# Supplementary Note: Substitutions in a Nanobody Against the Small Ribosomal Subunit Protein bS20

The target is the bacterial small ribosomal subunit protein bS20.

Target sequence: MARHKSTEKRDRQSQKKRLSNRSVKSKIRTLTKHVIEALEKGDTETARKALAGAVPAIDKAGGKGIFHKKTASRKVSRLVRKVTAVKT

Starting nanobody, numbered sequentially along the chain: QVQLQESGGGLVQAGGSLRLSCAASGQTSRLAAMGWFRQAPGKEREFVAAIVLKSGSTKYVDSVKGRFTISRDNSKNTVYLEMNSLKPEDTAVYYCGALVFYDGDGSNQSYYAYWGQGTQVTVSS

Predicted structure:
């Protein structure tokens, strides 16, 4: 089978895009984890600070198409509800 | 996404008045409260005022009570800061911020998820 240079270049560019998207998803997962871990420790102040960073990051990922817009909105809504449900 | 855009800053003489606006756009239904902060040269950003969007309940820093009024127009997704009896010490960049939940205070800048770019207010003597 004959190889074609343009096919190989397109494959490398596609892989680079997938790795970049995975990096953003991993960052969102980490930011979300920080909120959840703070809530599990009962550290409401840390959870609120972490939420302030996580929400715009999820929004930005949704705006870039890394998540569907409805998925990003749902992630934000669920995370906000978890933080607001913890009252003392 | 939520975007905040401040306007209404400028140069005014002491004793004068200015009205700042902060227009919110995007997914504004998630916002619980909005607030104003200011940063003078060489100083940390400090709380000025906040308003709960649903109830209209307000809080102010003591140094502006009786001189500044925060209000909202939910139909325009806009918050206003009416500043009267301005003093040279009010000179600062004024920032609009927004909270996705309200903690009963609104003065803790670390809880604000969204910020505008700021508008300069300069009060000359």
């Amino acid at each position: 089978m004959a190889r074609h240079k343009s096919t190989e270049k397109r494959d490398r560019q596609s892989q680079k895009k997938r790795l970049s998207n995975r990096s953003v998803k991993s960052k969102i997962r980490t930011l979300t984890k920080h909120v959840i871990e703070a809530l599990e420790k009962g550290d409401t102040e840390t959870a609120r600070k972490a939420l302030a960073g996580a929400v715009p990051a999820i929004d930005k990922a949704g705006g870039k198409g890394i998540f569907h817009k409805k998925t990003a909105s749902r992630k934000v809504s669920r995370l906000v509800r978890k933080v607001t449900a913890v009252k003392t | 996404q939520v975007q905040l855009q401040e306007s209404g800053g400028g140069l005014v003489q002491a004793g004068g008045s200015l009205r700042l606006s902060c227009a919110a756009s995007g997914q504004t239904s998630r916002l619980a409260a909005m607030g104003w902060f200011r940063q003078a040269p060489g100083k940390e950003r400090e709380f000025v005022a906040a308003i709960v969007l649903k109830s209209g309940s307000t809080k102010y820093v003591d140094s502006v009570k009786g001189r500044f009024t925060i209000s909202r127009d939910n139909s325009k997704n806009t918050v206003y800061l009416e500043m009267n009896s301005l003093k040279p010490e009010d000179t600062a960049v004024y920032y609009c911020g927004a909270l996705v939940f309200y903690d009963g205070d609104g003065s803790n800048q670390s809880y604000y998820a969204y910020w505008g770019q700021g508008t300069q207010v300069t009060v000359s003597s």

No laboratory measurements inform this note; the structures and the effects on binding are all computational predictions.

## CDR1 and the D59 region

The first mutant carries Q27R in CDR1 and L99A in CDR3. Together the two substitutions probably impair binding, and by a large predicted margin, relative to the parent, which here is the starting nanobody. In the parent, Q27 only grazes target residues D59 and S73, while L99 has no steady contact with the target. In the mutant, R27 forms a hydrogen bond to S73, A99 still touches nothing, and the binder's A113 gains a contact with P56. These contacts do not explain the loss. The parent is unchanged.

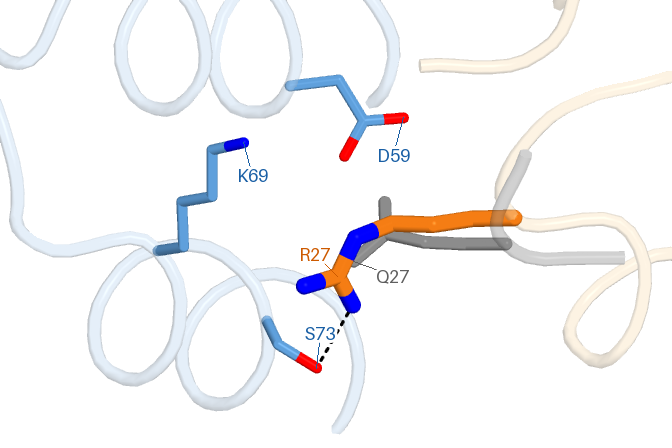
Close-up of Q27R, with the old side chain in gray, the new one in orange and target residues D59, K69 and S73 in blue. Throughout, dashed lines are the polar contacts of just the one model drawn; the text follows the consensus of the predictions, so the two can differ.

The next mutant combines R30Y in CDR1 with V100Y in CDR3. Against the target, the double mutant is predicted to perform far worse than the parent. In the parent, R30 forms a salt bridge with target D59 and rests against V76, while V100 sits among the hydrophobic residues L51, V55 and V80. The model finds no reliable placement for the mutant, so its new contacts cannot be read. One possible reason is that tyrosine is too large for the space V100 occupies, but the pair does not show which substitution is responsible. The parent stays.

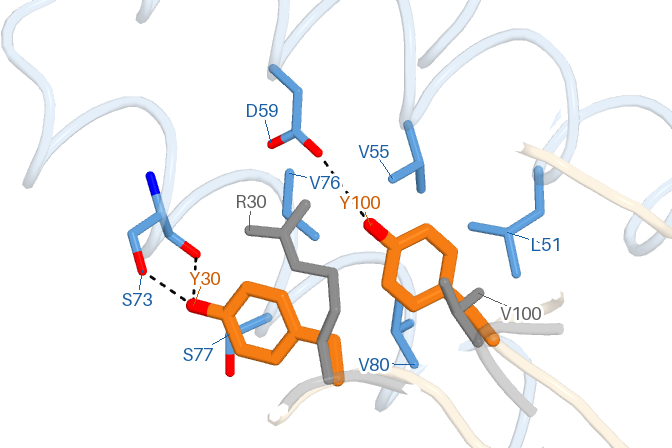
Close-up of R30Y and V100Y with target residues L51, V55, D59, S73, V76, S77 and V80.

R30S in CDR1 is then paired with S110G in CDR3. When introduced into this binder, the pair is predicted to impair binding to the target, by a clear but not extreme margin. S30 has no steady contact with the target, so both the salt bridge to D59 and the contact with V76 are gone. At the other site, S110 lies against target K49, whereas G110 makes only marginal contact with K49 and A52. Serine is probably too short and lacks the charge needed to replace R30, although S110G may contribute to the loss. Neither substitution is carried forward.

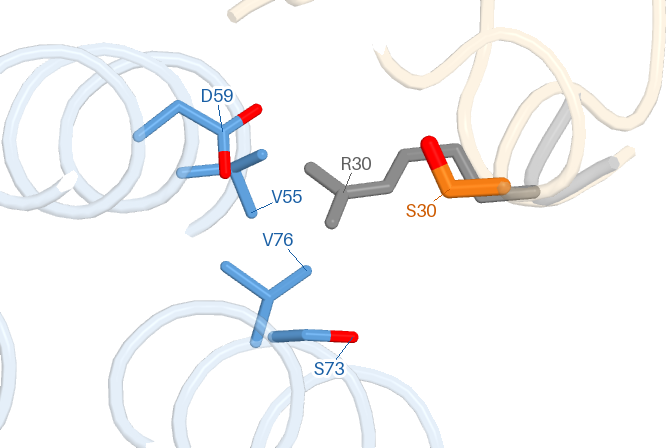
Close-up of R30S with target residues V55, D59, S73 and V76.

Another mutant joins R30N in CDR1 to D103Q in CDR3. These substitutions probably impair binding, with a large predicted loss. The parent's R30 pairs with target D59 and touches V76; its D103 lies at the edge of the interface, just reaching R48. The mutant's predicted pose is too uncertain to assign contacts to N30 or Q103. Asparagine is shorter than arginine and uncharged, so it would be expected to lose the ionic pairing with D59, but the effect of D103Q is not separated from that of R30N. The parent remains in place.

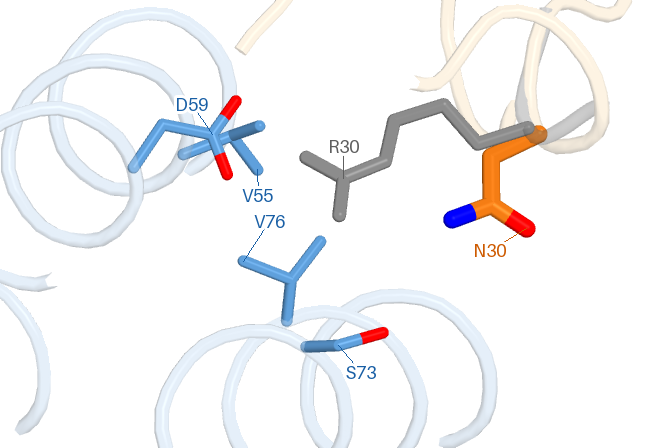
Close-up of R30N, laid onto the parent's pose, with target residues V55, D59, S73 and V76.

## CDR3 over E45, R48 and K49

The following mutant changes two adjacent CDR3 residues, S110E and Y111N. Against the target, this form is predicted to perform far worse than the parent. E110 keeps the contact with target K49 and adds a salt bridge to it. Y111, which lies across target E45, R48 and K49 in the parent, becomes N111, which makes only weak contact there and with A52. The binder's D103 also comes close to E45, placing two negative charges near each other. The small asparagine probably cannot replace the broad aromatic surface of Y111, and the new salt bridge does not make up the predicted loss. The parent is retained.

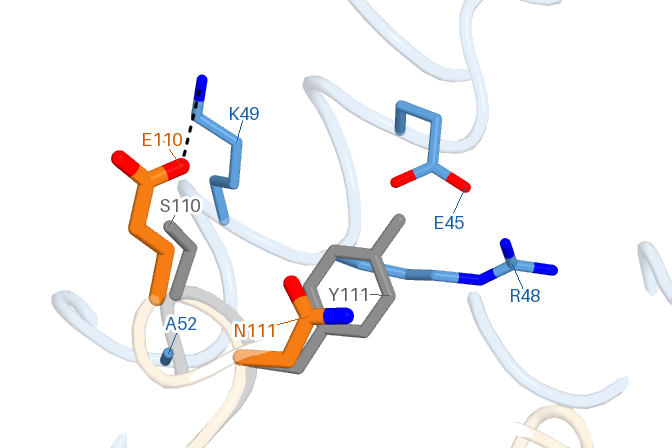
Close-up of Y111N and S110E with target residues E45, R48, K49 and A52.

V100Y and F101W alter neighbouring residues in CDR3. When introduced into this binder, they are predicted to impair binding to the target severely. In the parent, V100 contacts target L51, V55 and V80, and F101 covers R48, L51 and T84. With both residues enlarged, the model gives no dependable position for either side chain. The added bulk at position 100 may be poorly accommodated, although F101W could be at fault instead or as well. The parent does not change.

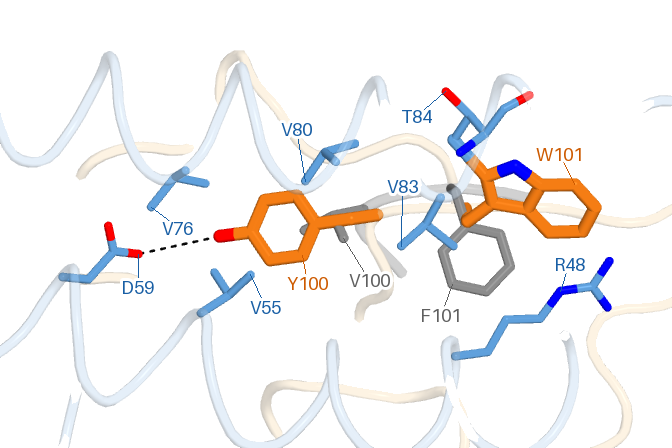
Close-up of F101W and V100Y with target residues R48, V55, D59, V76, V80, V83 and T84.

The next pair is R30E in CDR1 and Y112R in CDR3. It probably impairs binding, again by a large predicted margin. R30 is the parent's ionic partner for target D59, while Y112 has only a slight contact with A52. The mutant's interface is not predicted with confidence, so no contacts can be assigned to E30 or R112. R30E would be expected to replace an attraction with a repulsion, since glutamate and D59 are both negative. Y112R may also matter, and the pair cannot tell them apart. Both substitutions are dropped.

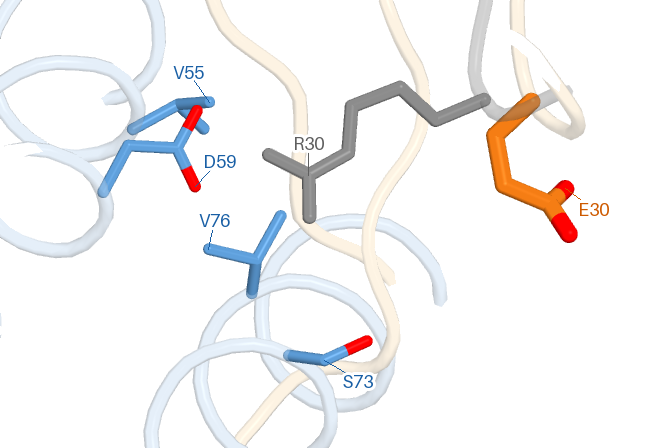
Close-up of R30E, laid onto the parent's pose, with target residues V55, D59, S73 and V76.

S110G and Y111F again change adjacent positions in CDR3. Against the target, this form is predicted to perform on a par with the parent. G110 nearly loses the contact that S110 makes with target K49 and only brushes A52. F111 keeps all of Y111's contacts with E45, R48 and K49, and the backbone of the binder's F101 gains a hydrogen bond to R48. The result suggests that the aromatic ring at position 111 matters more than its hydroxyl group. With no predicted gain, the parent is kept.

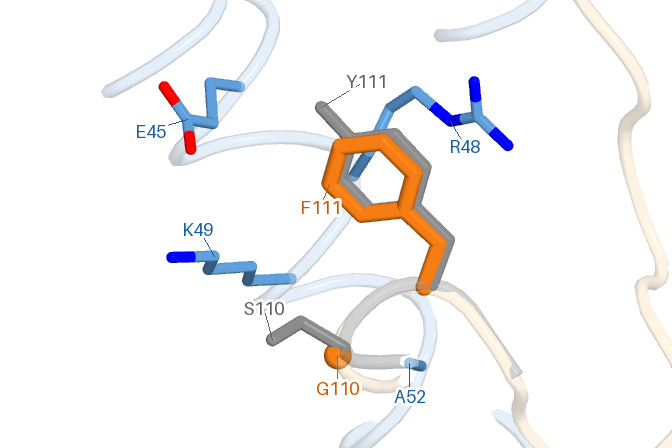
Close-up of Y111F and S110G with target residues E45, R48, K49 and A52.

F101L and Y111K are then introduced together in CDR3. When introduced into this binder, they are predicted to impair binding to the target by a large margin. L101 keeps contact with target R48 and T84 but loses L51. K111 forms a salt bridge with E45, yet its positive charge also lies close to that of R48. Elsewhere, the binder's V100 loses V80, and its D103 approaches the like-charged E45. The repulsion between K111 and R48 may offset the new salt bridge, but F101L is not tested separately. The parent stands.

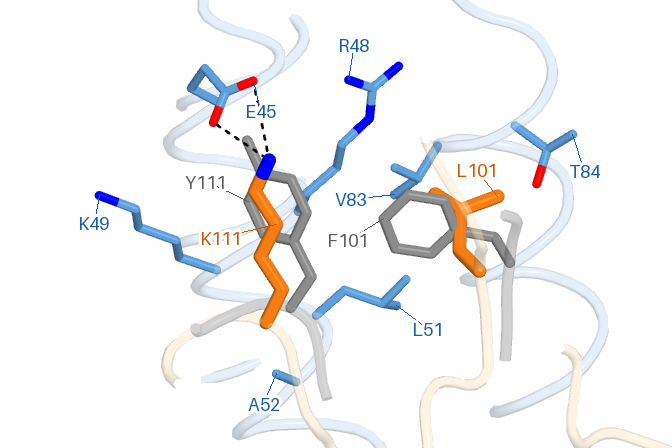
Close-up of Y111K and F101L with target residues E45, R48, K49, L51, A52, V83 and T84.

## CDR3 residues 100 to 112

The next mutant carries F101V and S110N, both in CDR3. This pair probably improves binding, by a clear predicted margin. F101 contacts target R48, L51 and T84, whereas the smaller V101 contacts V83 instead. N110 keeps the contact that S110 makes with K49. The listed contacts do not explain the gain, since position 101 touches fewer target residues than before, and the pair does not show which substitution helps. Both are carried forward, and this mutant becomes the parent.

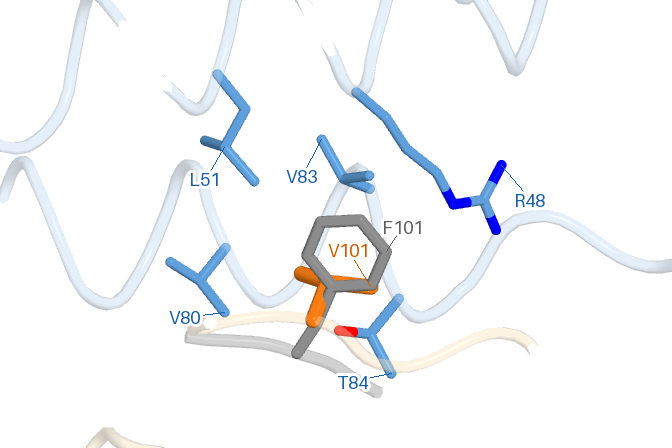
Close-up of F101V with target residues R48, L51, V80, V83 and T84.

N108F and N110I are added to the new parent, again in CDR3. Against the target, the resulting form is predicted to perform far worse than the parent. N108 has no steady contact with the target beforehand, while N110 lies against target K49. Neither F108 nor I110 can be placed reliably. Isoleucine gives up the polar group that asparagine presents beside the charged K49, which may be part of the cause, but N108F is changed at the same time. The parent is not replaced.

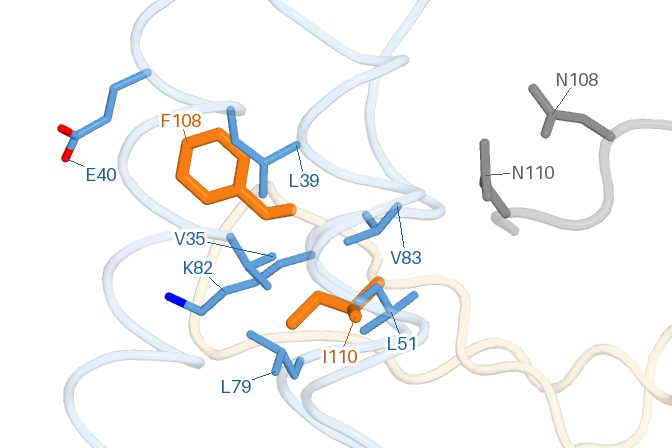
Close-up of N110I and N108F, laid onto the parent's pose, with target residues V35, L39, E40, L51, L79, K82 and V83.

V100M and D103Q come next, both in CDR3. When introduced into this binder, they are predicted to impair binding to the target severely. In this parent, V100 contacts target L51 and V80, and D103 now forms a salt bridge with R48. The model offers no trustworthy pose for M100 or Q103. Glutamine carries no charge and so cannot keep the salt bridge to R48, a likely contributor, though V100M may also be harmful. The parent continues unchanged.

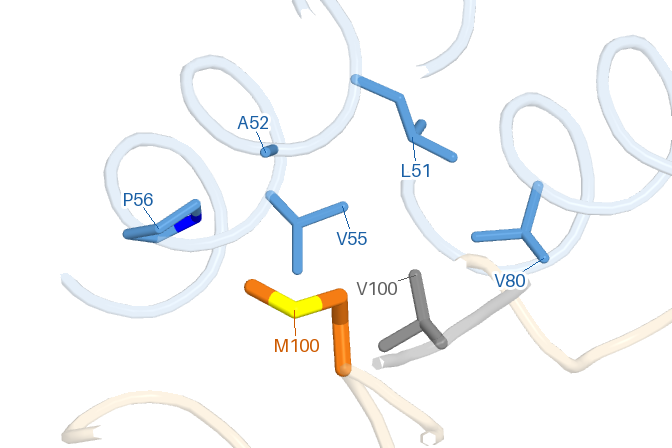
Close-up of V100M with target residues L51, A52, V55, P56 and V80.

N108Y and Y112R form another CDR3 pair. They probably impair binding, and the predicted loss is large. In the parent, N108 has no steady contact with the target and Y112 only skims A52, so little direct contact is at stake. The mutant's pose is uncertain, and the contacts do not settle the cause. Y112R adds a positive charge to a loop that faces the target's R48 and K49, which could be unfavourable. The parent is kept.

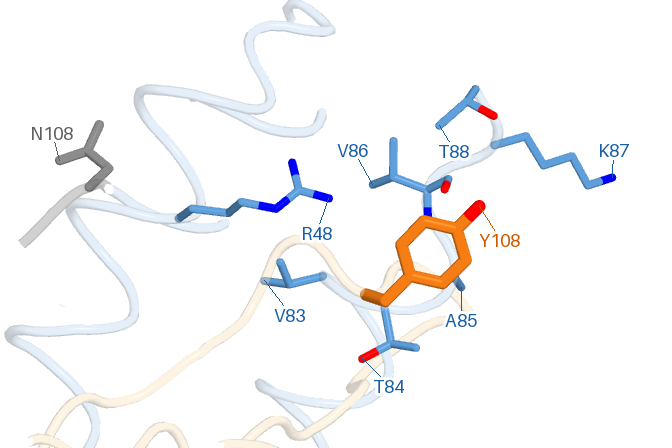
Close-up of N108Y, laid onto the parent's pose, with target residues R48, V83, T84, A85, V86, K87 and T88.

## CDR3 residue 114 and its partners

N110L is combined with Y114W near the end of CDR3. Against the target, this form is predicted to perform far worse than the parent. N110 contacts target K49, while Y114 touches V55 and forms a hydrogen bond to D59. No confident arrangement emerges for L110 or W114. Leucine has no polar group to offer K49, which may explain part of the loss, but Y114W also alters a residue that bonds to the target. Neither substitution is kept.

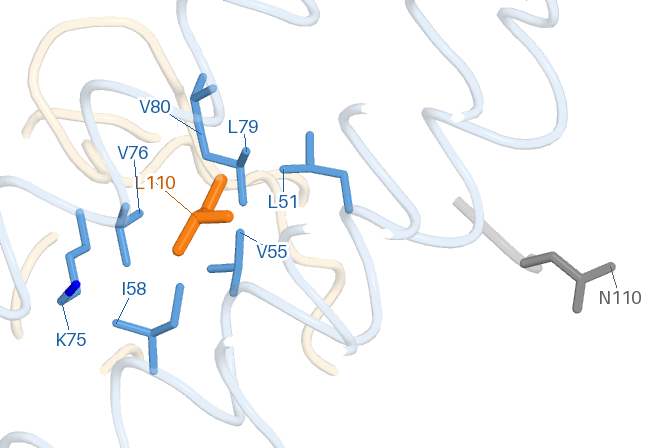
Close-up of N110L, laid onto the parent's pose, with target residues L51, V55, I58, K75, V76, L79 and V80.

V101T and Y114L are the next CDR3 pair. When introduced into this binder, they are predicted to impair binding to the target by a large margin. V101 contacts target V83, and Y114 contacts V55 and hydrogen-bonds to D59. The positions of T101 and L114 in the mutant remain unclear. Leucine has neither the ring nor the hydroxyl group of tyrosine, so Y114L would be expected to lose the bond to D59. The part played by V101T is unresolved. The parent is unaltered.

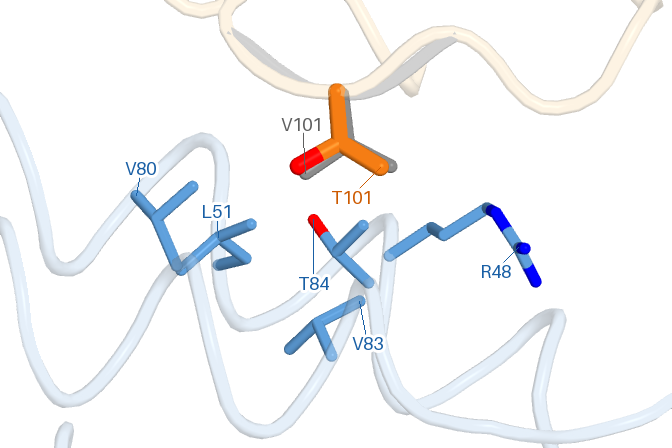
Close-up of V101T, laid onto the parent's pose, with target residues R48, L51, V80, V83 and T84.

The next mutant pairs R30Y in CDR1 with V101M in CDR3. The two substitutions probably improve binding, by a clear predicted margin. Y30 gives up R30's salt bridge with target D59 but still contacts D59 and V76, and adds S73. M101 extends the single V83 contact of V101 to R48, L51, T84 and K87. Nearby, the binder's Q1 reaches K60, the backbone of V2 hydrogen-bonds to D59, and V100 regains V55. In exchange, Y111 loses E45, and both A113 and Y114 lose V55. Methionine's longer side chain probably accounts for the wider contact at position 101, but the gain belongs to the pair. Both substitutions are carried forward.

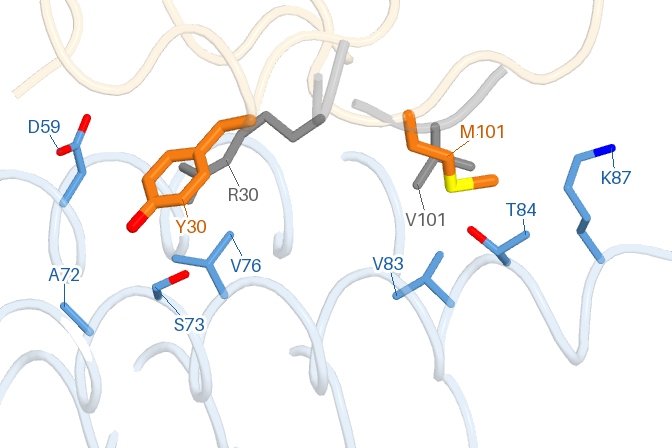
Close-up of V101M and R30Y with target residues D59, A72, S73, V76, V83, T84 and K87.

This mutant is the overall best. It differs from the starting nanobody by R30Y, F101M and S110N, and its predicted binding is far better.

Final nanobody: QVQLQESGGGLVQAGGSLRLSCAASGQTSYLAAMGWFRQAPGKEREFVAAIVLKSGSTKYVDSVKGRFTISRDNSKNTVYLEMNSLKPEDTAVYYCGALVMYDGDGSNQNYYAYWGQGTQVTVSS

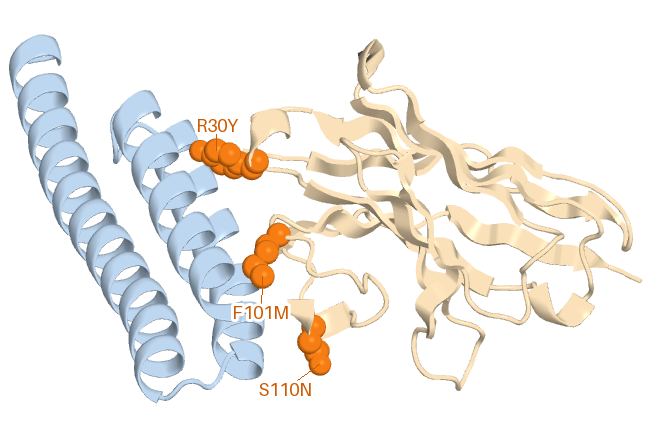
The whole final complex, with the target in pale blue, the binder in pale orange and the side chains that differ from the start as orange spheres.

## What this target wants from a binder

The predictions favor a binder that combines hydrophobic contact with a few well-placed polar and charged groups. Because every mutant carries two substitutions, the lessons for single positions remain tentative.

At position 30, they favor a side chain large enough to engage target D59 and V76. Arginine does this with a salt bridge and tyrosine through contact, whereas serine, asparagine and glutamate all appear in weaker mutants. R30Y itself appears in one losing pair and one winning pair, so its partner matters.

Position 100 favors valine against L51 and V55; tyrosine and methionine there occur only in losing pairs. Position 101 is more adaptable: phenylalanine, valine and methionine all appear in successive parents, with methionine in the best design. Leucine, tryptophan and threonine fare poorly there, though never alone.

Target R48 and K49 call for complementary chemistry. D103 suits R48 through its negative charge, and both mutants with D103Q are predicted to lose heavily. Position 110 favors a small polar residue beside K49, with asparagine in the best design; glycine is tolerated in one pair, while isoleucine, leucine and glutamate appear in losing ones. Position 111 favors an aromatic ring, and Y114 is best left as tyrosine, which keeps its hydrogen bond to D59.

The predictions advise against adding positive charge at positions 111 and 112, near R48 and K49, and against placing a negative charge at position 30, near D59. They also urge caution where direct contact is slight or absent: substitutions at positions 27, 99, 108 and 112 appear only in losing pairs, for reasons the contacts do not fully explain.